The target was a bacterial YjbQ family protein.

Target sequence: MLKRIPIQTTRREEARDITDEVQGAVAESGTREGFVIIYIPHDAAAVSIHRALGEANAPKLDQILDAVNPDRETPEYTKAAFVAPTEVGVVEHGRMVLGDDQRVYFYEFDGPQERAVYVYVGT

Starting minibinder sequence: MDEEEEAIFEALEKVNGDDDDDESLIILLEMLASSLIKMKYIFGISSDDPVYRQAKKILKVLIRFIKEYHKTEESEEIVKSAEEVLEMLDA

In silico complex, binder last:
Amino acid sequence: MLKRIPIQTTRREEARDITDEVQGAVAESGTREGFVIIYIPHDAAAVSIHRALGEANAPKLDQILDAVNPDRETPEYTKAAFVAPTEVGVVEHGRMVLGDDQRVYFYEFDGPQERAVYVYVGT
Amino acid sequence: MDEEEEAIFEALEKVNGDDDDDESLIILLEMLASSLIKMKYIFGISSDDPVYRQAKKILKVLIRFIKEYHKTEESEEIVKSAEEVLEMLDA
């Protein structure tokens, strides 16, 4: 099953917790055991699984990424490459398996843009 | 530490040197470690790839920075895990 999740970003750089949207796509698939692929088809956007990001931490993470990135010409593309365009998970009991502290985050590095998140659920 | 690594470390000092909150640093550390594993072992990206080399260099500098400025029981465990990732990548 393939689902396209549209995301309208509103800032140049932002991180958005999309865990509920991904779990919704997994539930809609009716797949009880399998795999999930989360793919970002945009060169200045990305996806990562990590601990929950508090409201104060998102602007701080953006500042740190700017500070550590040596690319001054196309920093948005290099930041997206550091994060990655793809995440993979397993499906058990009709849900993507995530640790207690794990959330799925969509990252924008050149917004505001209309973006797509592709969620593929297979066996 | 080479000249670029020193520049990265100094840049981190400017944005986080006085900050008690290490959460964003820990997230970036974990993100880069995971991304490097995917680059090397899943996507087959060459060790000579410039993005791979930059990400690895940033991870090394982040480890040193957290050890110096944000040493806690939690950060020590996470840093140890990131050091193990670097060792695996170099194997």

All structures and binding effects described here are model predictions, and experiments might show something different.

The first candidate, L25I+L32Y, was predicted to bind much worse than the starting design. Binder Leu25 and Leu32, both in helix 2, had rested against target Ile64 and Phe82, respectively. The mutant could not be placed reliably on the target, so any harm from the branched isoleucine or the larger, more polar tyrosine could not be traced to a contact.

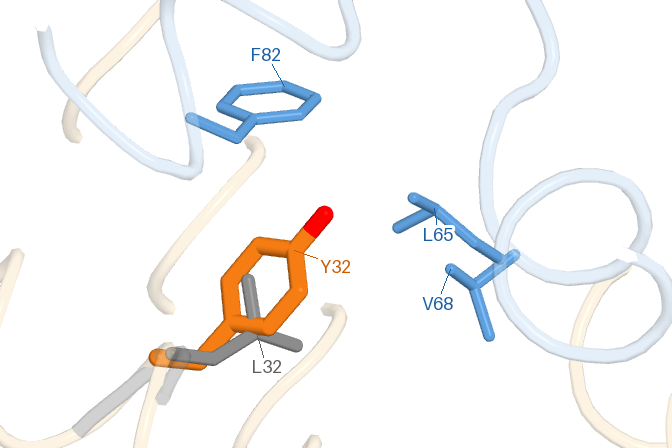
L32Y beside target Leu65, Val68 and Phe82, with the old side chain in gray, the new one in orange and target residues in blue. Each close-up shows one of several predicted models, with close polar atoms joined by dashes; the text follows the consensus of the predictions, so the two can differ.

L25F+I27V+L28F+Q54Y improved predicted binding and became the current lead. In binder helix 2, Phe28 extended the leucine's contact with target Leu65 to Leu61, Ile64 and Val68. Binder Phe25 kept target Ile64 and added Lys60, while binder Val27 kept target His50 and Arg51 and added Leu53. In helix 3, binder Tyr54 retained target Pro70 but lost Phe82. Fuller coverage of a hydrophobic surface plausibly explained the gain, although no mutation was tested alone.

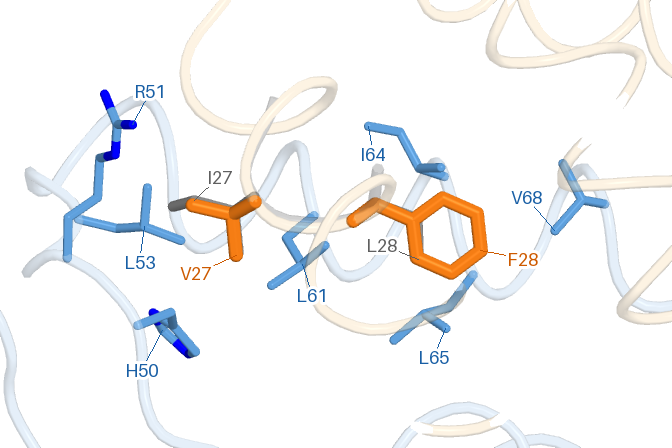
I27V and L28F with target His50, Arg51, Leu53, Leu61, Ile64, Leu65 and Val68.

With L12R+F28H, predicted binding fell far below that of the current lead, and no dependable complex emerged. Binder Leu12 in helix 1 had touched target Val68, part of the patch covered by binder Phe28. Charged or polar groups are costly to bury against aliphatic side chains, which may have disfavored either mutation.

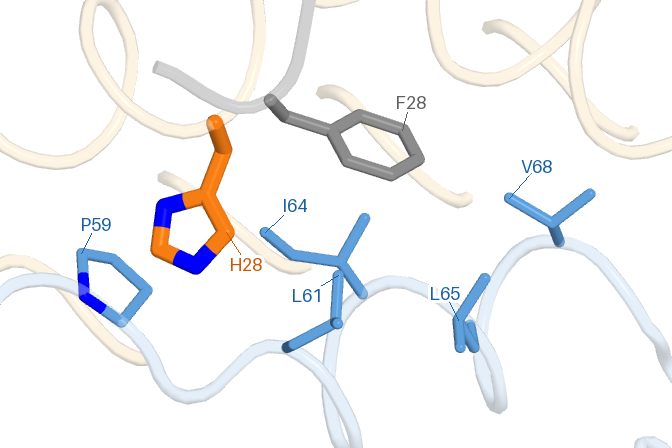
F28H with target Leu61, Ile64, Leu65 and Val68.

V15Q+S35Y was also predicted to bind much worse. In binder helix 1, valine had contacted target Lys60 and Gln63, whereas Gln15 lay against Gln63, Ile64 and Ala67, with a backbone hydrogen bond to Lys60. Binder Ser35 in helix 2 had hydrogen-bonded to the backbone of target Ala81 and Phe82, but tyrosine only leaned against them. A small hydroxyl side chain may have suited this close approach better.

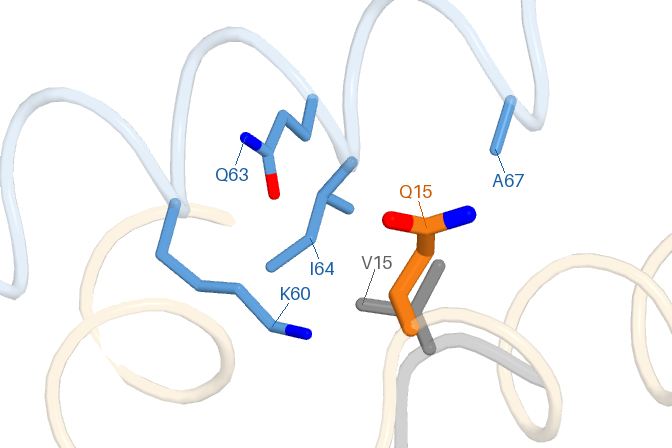
V15Q with target Lys60, Gln63, Ile64 and Ala67.

Predicted binding was reduced by L12Y+S24L. Binder Tyr12 kept target Val68 and added Ile64. In helix 2, binder Leu24 also reached target Ile64 but could not make the serine's hydrogen bonds to Asn57. Binder Phe28 lost target Val68 as well, suggesting that the added bulk came at the expense of existing interactions.

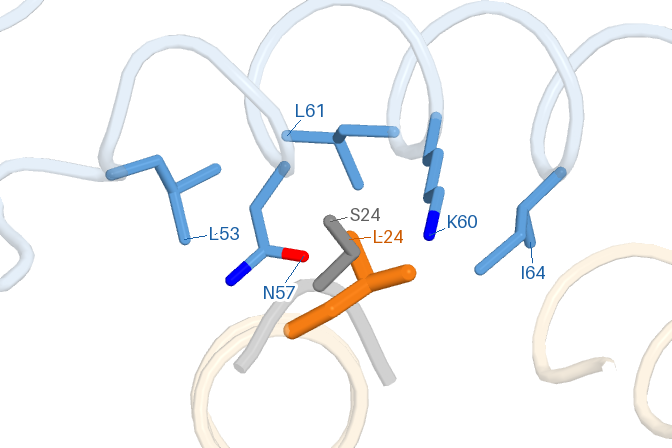
S24L with target Asn57, Lys60, Leu61 and Ile64.

The candidate S24R+L32W+M39A+V51T showed a large reduction in predicted binding. Binder Arg24 traded hydrogen bonds with target Asn57 for bonds to Gln63 and the Lys60 backbone, placing a positive charge near that lysine. Binder Trp32 added target Leu65 to its Phe82 contact, while binder Ala39 lost the methionine's contact with target Ala81. In helix 3, binder Thr51 settled against target Phe82, which valine had only grazed. The loss could not be assigned to one mutation.

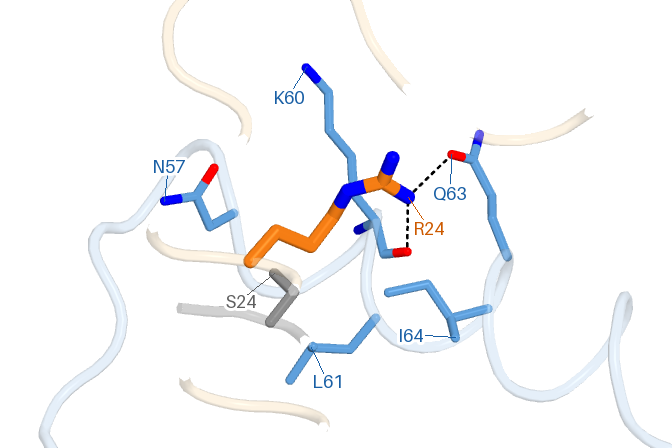
S24R with target Asn57, Lys60, Leu61, Gln63 and Ile64.

E30M+M31Y was predicted to bind far worse and gave no reliable binding arrangement. In binder helix 2, Glu30 had been only marginally in contact with target Arg51, while Met31 had nestled against target Val83 and Tyr107. The mutations removed a negative charge near the arginine and replaced a flexible chain with a rigid ring that may not have fitted.

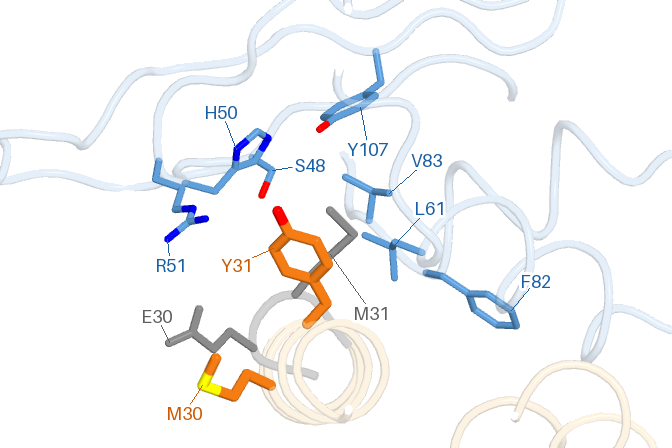
E30M and M31Y with target His50, Arg51, Val83 and Tyr107.

For D19I+F43W, predicted binding was reduced. At the start of binder helix 2, Ile19 lay against target Lys60, which aspartate had only brushed, but offered no complementary charge. Binder Trp43 only skimmed target Pro85 and Thr86, whereas phenylalanine had sat against Pro85. Hydrogen bonds from binder Asp21 and Ser24 to target Asn57 were also lost, possibly contributing to the decline.

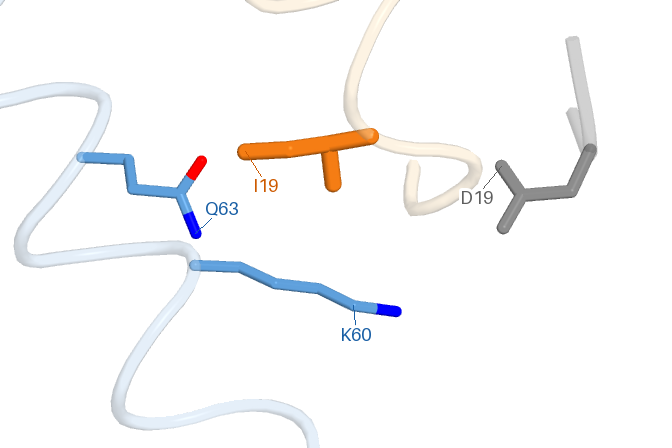
D19I with target Lys60 and Gln63, with the old binder overlaid on the new pose.

M31Y+M39V sharply reduced predicted binding, leaving the binder's position uncertain. These helix 2 mutations replaced the methionine facing target Val83 and Tyr107 and the one facing target Ala81. Because M31Y had now given this result with different partners, tyrosine was the likelier cause, although it was never isolated.

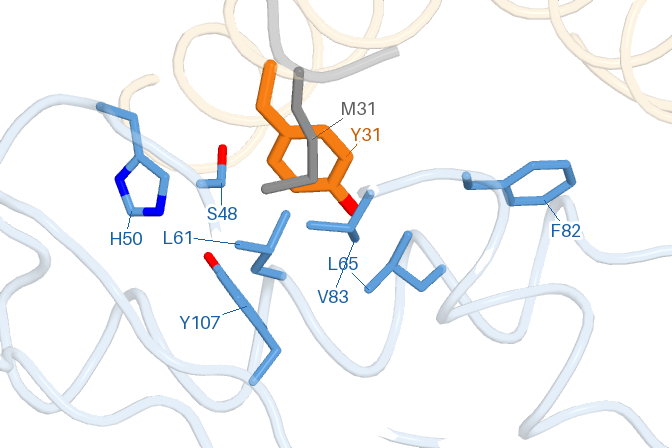
M31Y with target His50, Phe82, Val83 and Tyr107.

A11S+N16Y was predicted to bind worse. Binder Ser11 in helix 1 preserved the alanine's contact with target Ala67, and binder Tyr16 in the following loop remained as distant a neighbor of target Lys60 as asparagine had been. These contacts did not explain the result, though binder Asp21 and Ser24 again lost hydrogen bonds to target Asn57.

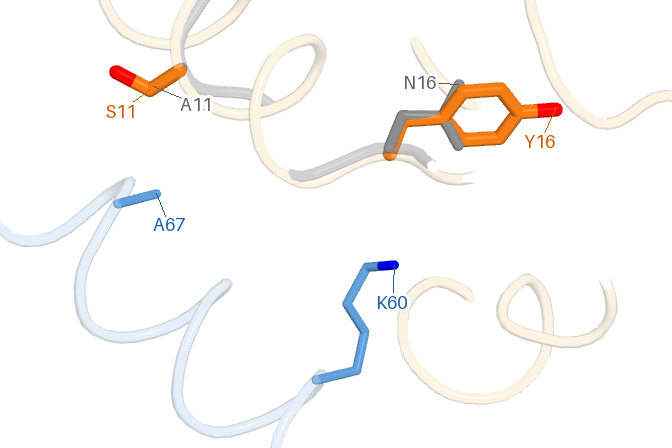
A11S and N16Y with target Lys60 and Ala67.

Predicted binding also declined with V15Q+V27L+E30Q+F43L. Binder Gln15 made the same contacts as in the earlier glutamine candidate. Binder Leu27 kept target His50 but exchanged Arg51 and Leu53 for Leu61. Binder Gln30 lost the glutamate's faint contact with target Arg51, and binder Leu43 no longer reached target Pro85. Weaker engagement around the arginine and proline may have been responsible.

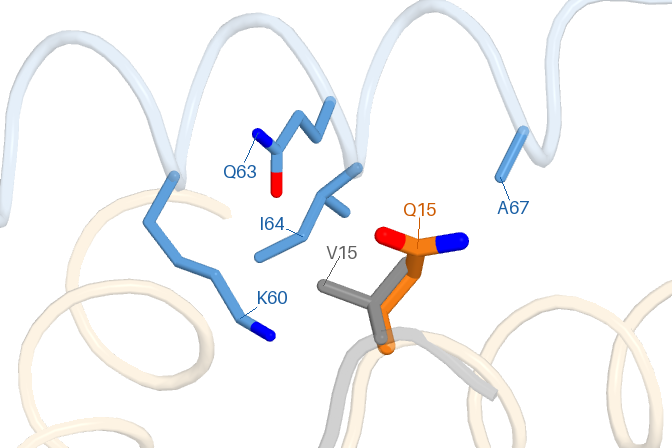
V15Q with target Lys60, Gln63, Ile64 and Ala67.

I8V+D21T left predicted binding essentially unchanged, and the current lead was retained. In helix 1, binder Val8 made firmer contact with target Val68 than isoleucine had. In helix 2, binder Thr21 gave up the aspartate's hydrogen bonds to target Asn57 and Lys60, and binder Glu23 and Ser24 each lost a bond to Asn57. Either the effects offset each other or these bonds contributed little.

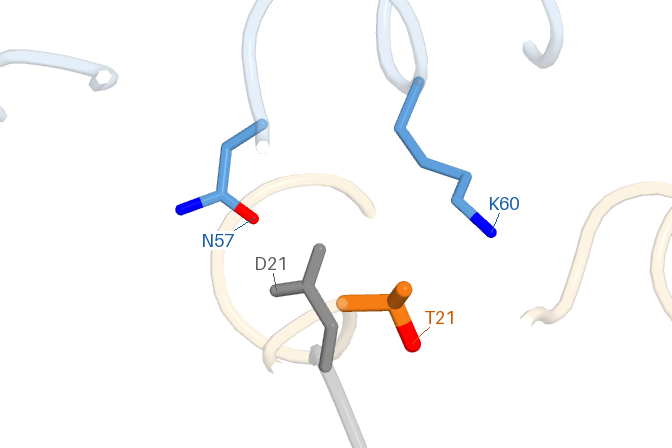
D21T with target Asn57 and Lys60.

D22E+I26L was predicted to bind better and became the current lead. Neither aspartate nor glutamate at binder position 22 consistently touched the target, and binder Leu26 lacked even the isoleucine's slight contact with target Arg51, so direct contacts offered no explanation. Both new residues generally favor helices more than those they replaced and may have steadied helix 2. Nearby, binder Asp21 exchanged its hydrogen bond to target Asn57 for a salt bridge with Lys60.

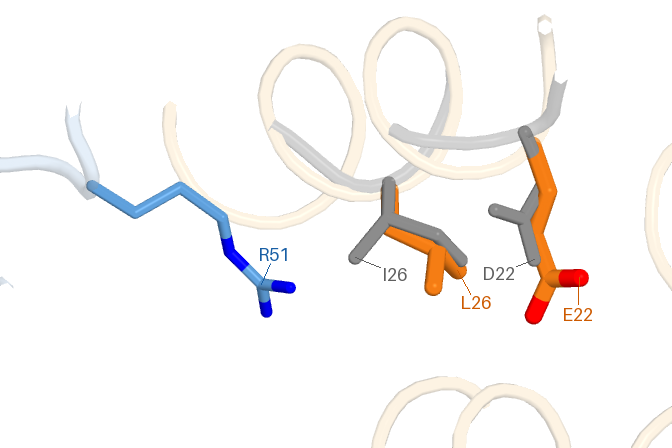
D22E and I26L with target Arg51.

Adding E23N+M31I improved predicted binding further, and both mutations were carried forward. Binder Glu23 in helix 2 had touched target Leu53 and formed a salt bridge with Arg51; the shorter Asn23 instead hydrogen-bonded to Arg51, Asn57 and the Ala52 backbone. Binder Ile31 kept target Val83 and Tyr107 and added His50, while binder Leu26 and Glu30 engaged target Arg51. The gain could have come from the polar network, the compact isoleucine or both.

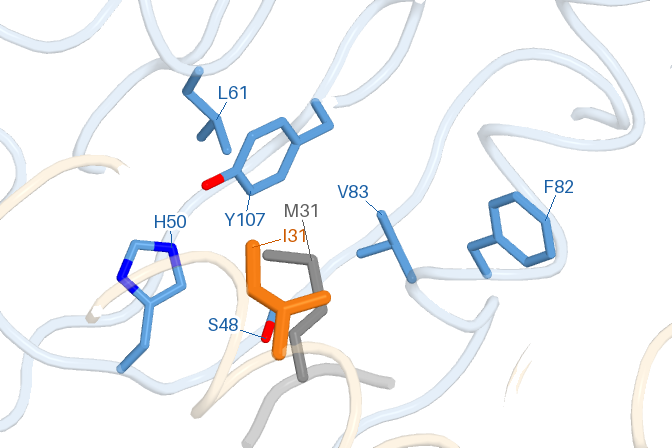
M31I with target His50, Val83 and Tyr107.

L12Q+K38M was predicted to bind much worse than this new lead, with no trustworthy placement on the target. Binder Lys38 in helix 2 had formed a salt bridge with target Glu87 and a hydrogen bond to the Thr86 backbone, neither of which a methionine side chain could reproduce. Binder Gln12 also made the partner of target Val68 polar, so both mutations were plausible liabilities.

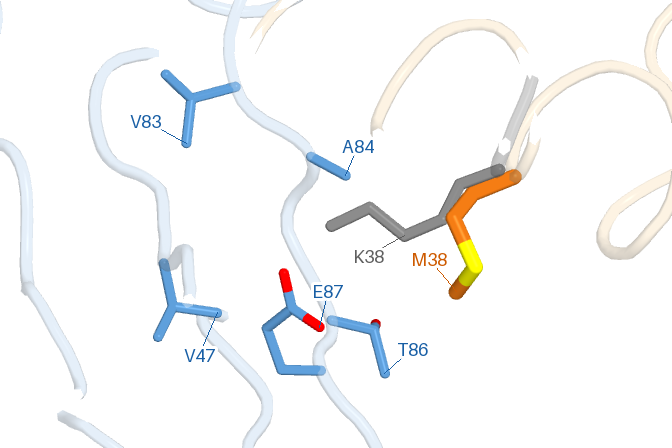
K38M with target Val47, Thr86 and Glu87.

A large drop in predicted binding followed V15W+S35L. Binder Trp15 kept target Gln63 and Ala67 but lost the valine's Ile64 contact and backbone hydrogen bond to Lys60. Binder Leu35 touched target Phe82 without the serine's bonds to the Phe82 and Val83 backbone. Binder Ile31 and Phe43 also lost contacts, suggesting that the larger side chains disturbed how the helices were seated.

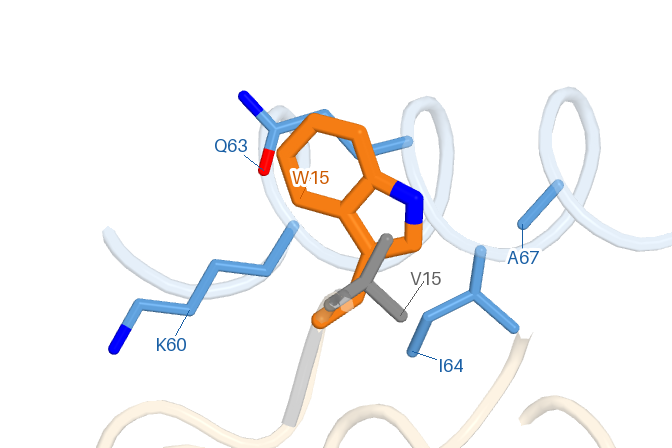
V15W with target Lys60, Gln63, Ile64 and Ala67.

F28W+E74M likewise gave much worse predicted binding. Binder Trp28 still covered target Leu61, Ile64 and Leu65 and hydrogen-bonded to the Leu61 backbone, but exchanged Val68 for Val83. In helix 4, binder Met74 gave up the glutamate's salt bridge with target Arg51, and binder Asn23 lost its bonds to target Arg51 and Ala52. An oversized ring, a weakened network around the arginine or both could have accounted for the loss.

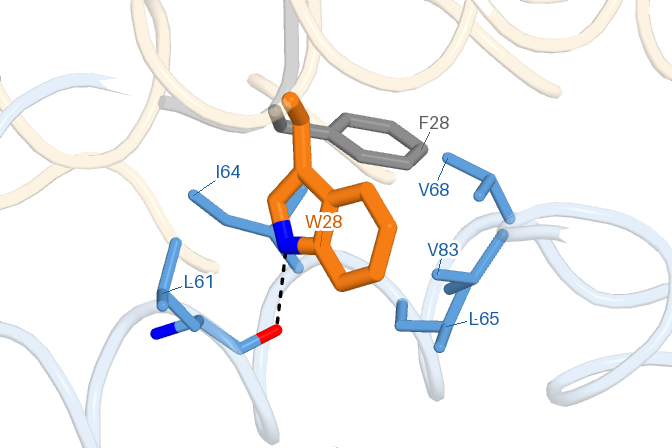
F28W with target Leu61, Ile64, Leu65, Val68 and Val83.

The candidate A11L+S24A+V27S+F43Q was predicted to bind worse. Binder Leu11 merely maintained contact with target Ala67. Binder Ala24 touched target Lys60 and Leu61 but lacked the serine's bond to the Asn57 backbone. Binder Ser27 kept target Arg51 while losing His50 and Leu53, and binder Gln43 relinquished target Pro85 and Thr86. The polar replacements probably left useful nonpolar surface uncovered.

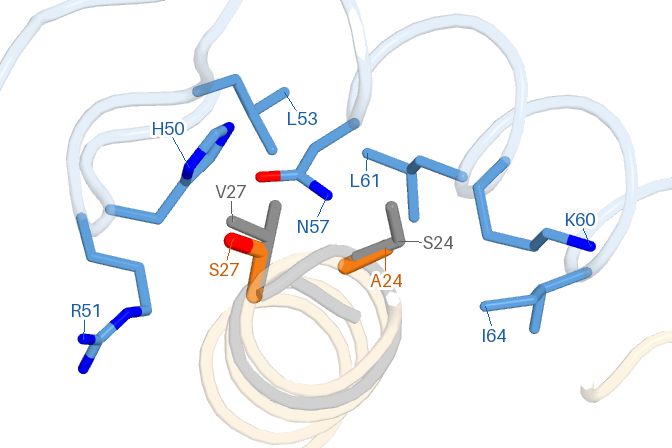
S24A and V27S with target His50, Arg51, Leu53, Asn57, Lys60 and Leu61.

N23L+S35M+K38Q+M39F reduced predicted binding. Binder Leu23 and Met35 replaced hydrogen bonds with nonpolar contacts, the former to target Arg51 and Asn57 and the latter to Phe82 and Ala84. Binder Gln38 kept the bond to the target Thr86 backbone but made a neutral hydrogen bond to Glu87 in place of the salt bridge. Binder Phe39, like the methionine, stayed peripheral. The new contacts apparently did not compensate for the lost polar interactions.

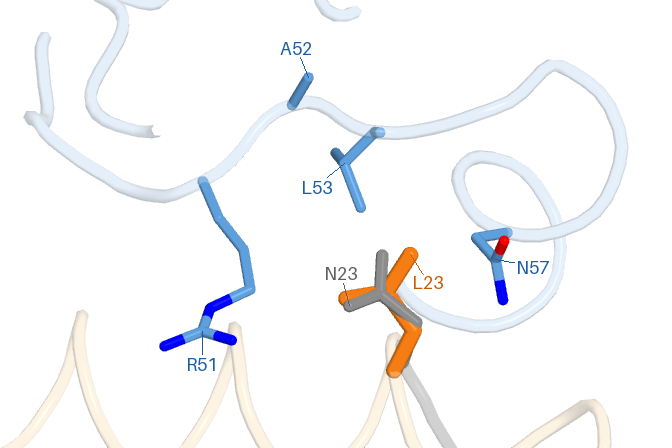
N23L with target Arg51, Ala52, Leu53 and Asn57.

The best design overall therefore carried D22E+E23N+L25F+I26L+I27V+L28F+M31I+Q54Y. It was predicted to bind much better than the starting design, with a confidently modelled interface.

Final sequence: MDEEEEAIFEALEKVNGDDDDENSFLVFLEILASSLIKMKYIFGISSDDPVYRYAKKILKVLIRFIKEYHKTEESEEIVKSAEEVLEMLDA

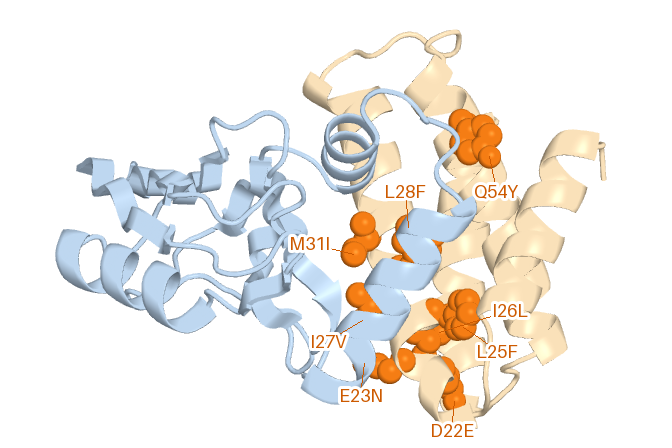
The final complex, with the target in pale blue, the binder in pale orange and side chains differing from the start as orange spheres.

Taken together, the predictions favored a hydrophobic center of well-matched size, supplied mainly by binder helix 2, although individual preferences were inferred from combined mutations. Binder Phe28 covered target Leu61, Ile64, Leu65 and Val68, supported by binder Leu12, Val15 and Phe25. Compact aliphatic residues at binder positions 27 and 31 suited the surface around target His50, Leu53, Val83 and Tyr107. Binder Phe43 covered target Pro85, and binder Val51, Ala55 and Ile58 enclosed target Phe82.

Around this center, the predictions favored specific polar partners: binder Glu30 and Glu74 for target Arg51, binder Asn23 and Ser24 for the target loop and helix around Asn57, binder Ser35 for the backbone of target Phe82 and Val83, and binder Lys38 for target Glu87. On the binder, they argued against polar residues at positions 12, 27, 28 and 43, tryptophan at 15 or 28, tyrosine at 31, bulky replacements for the serines at 24 and 35, and removal of the charges at 30, 38 and 74.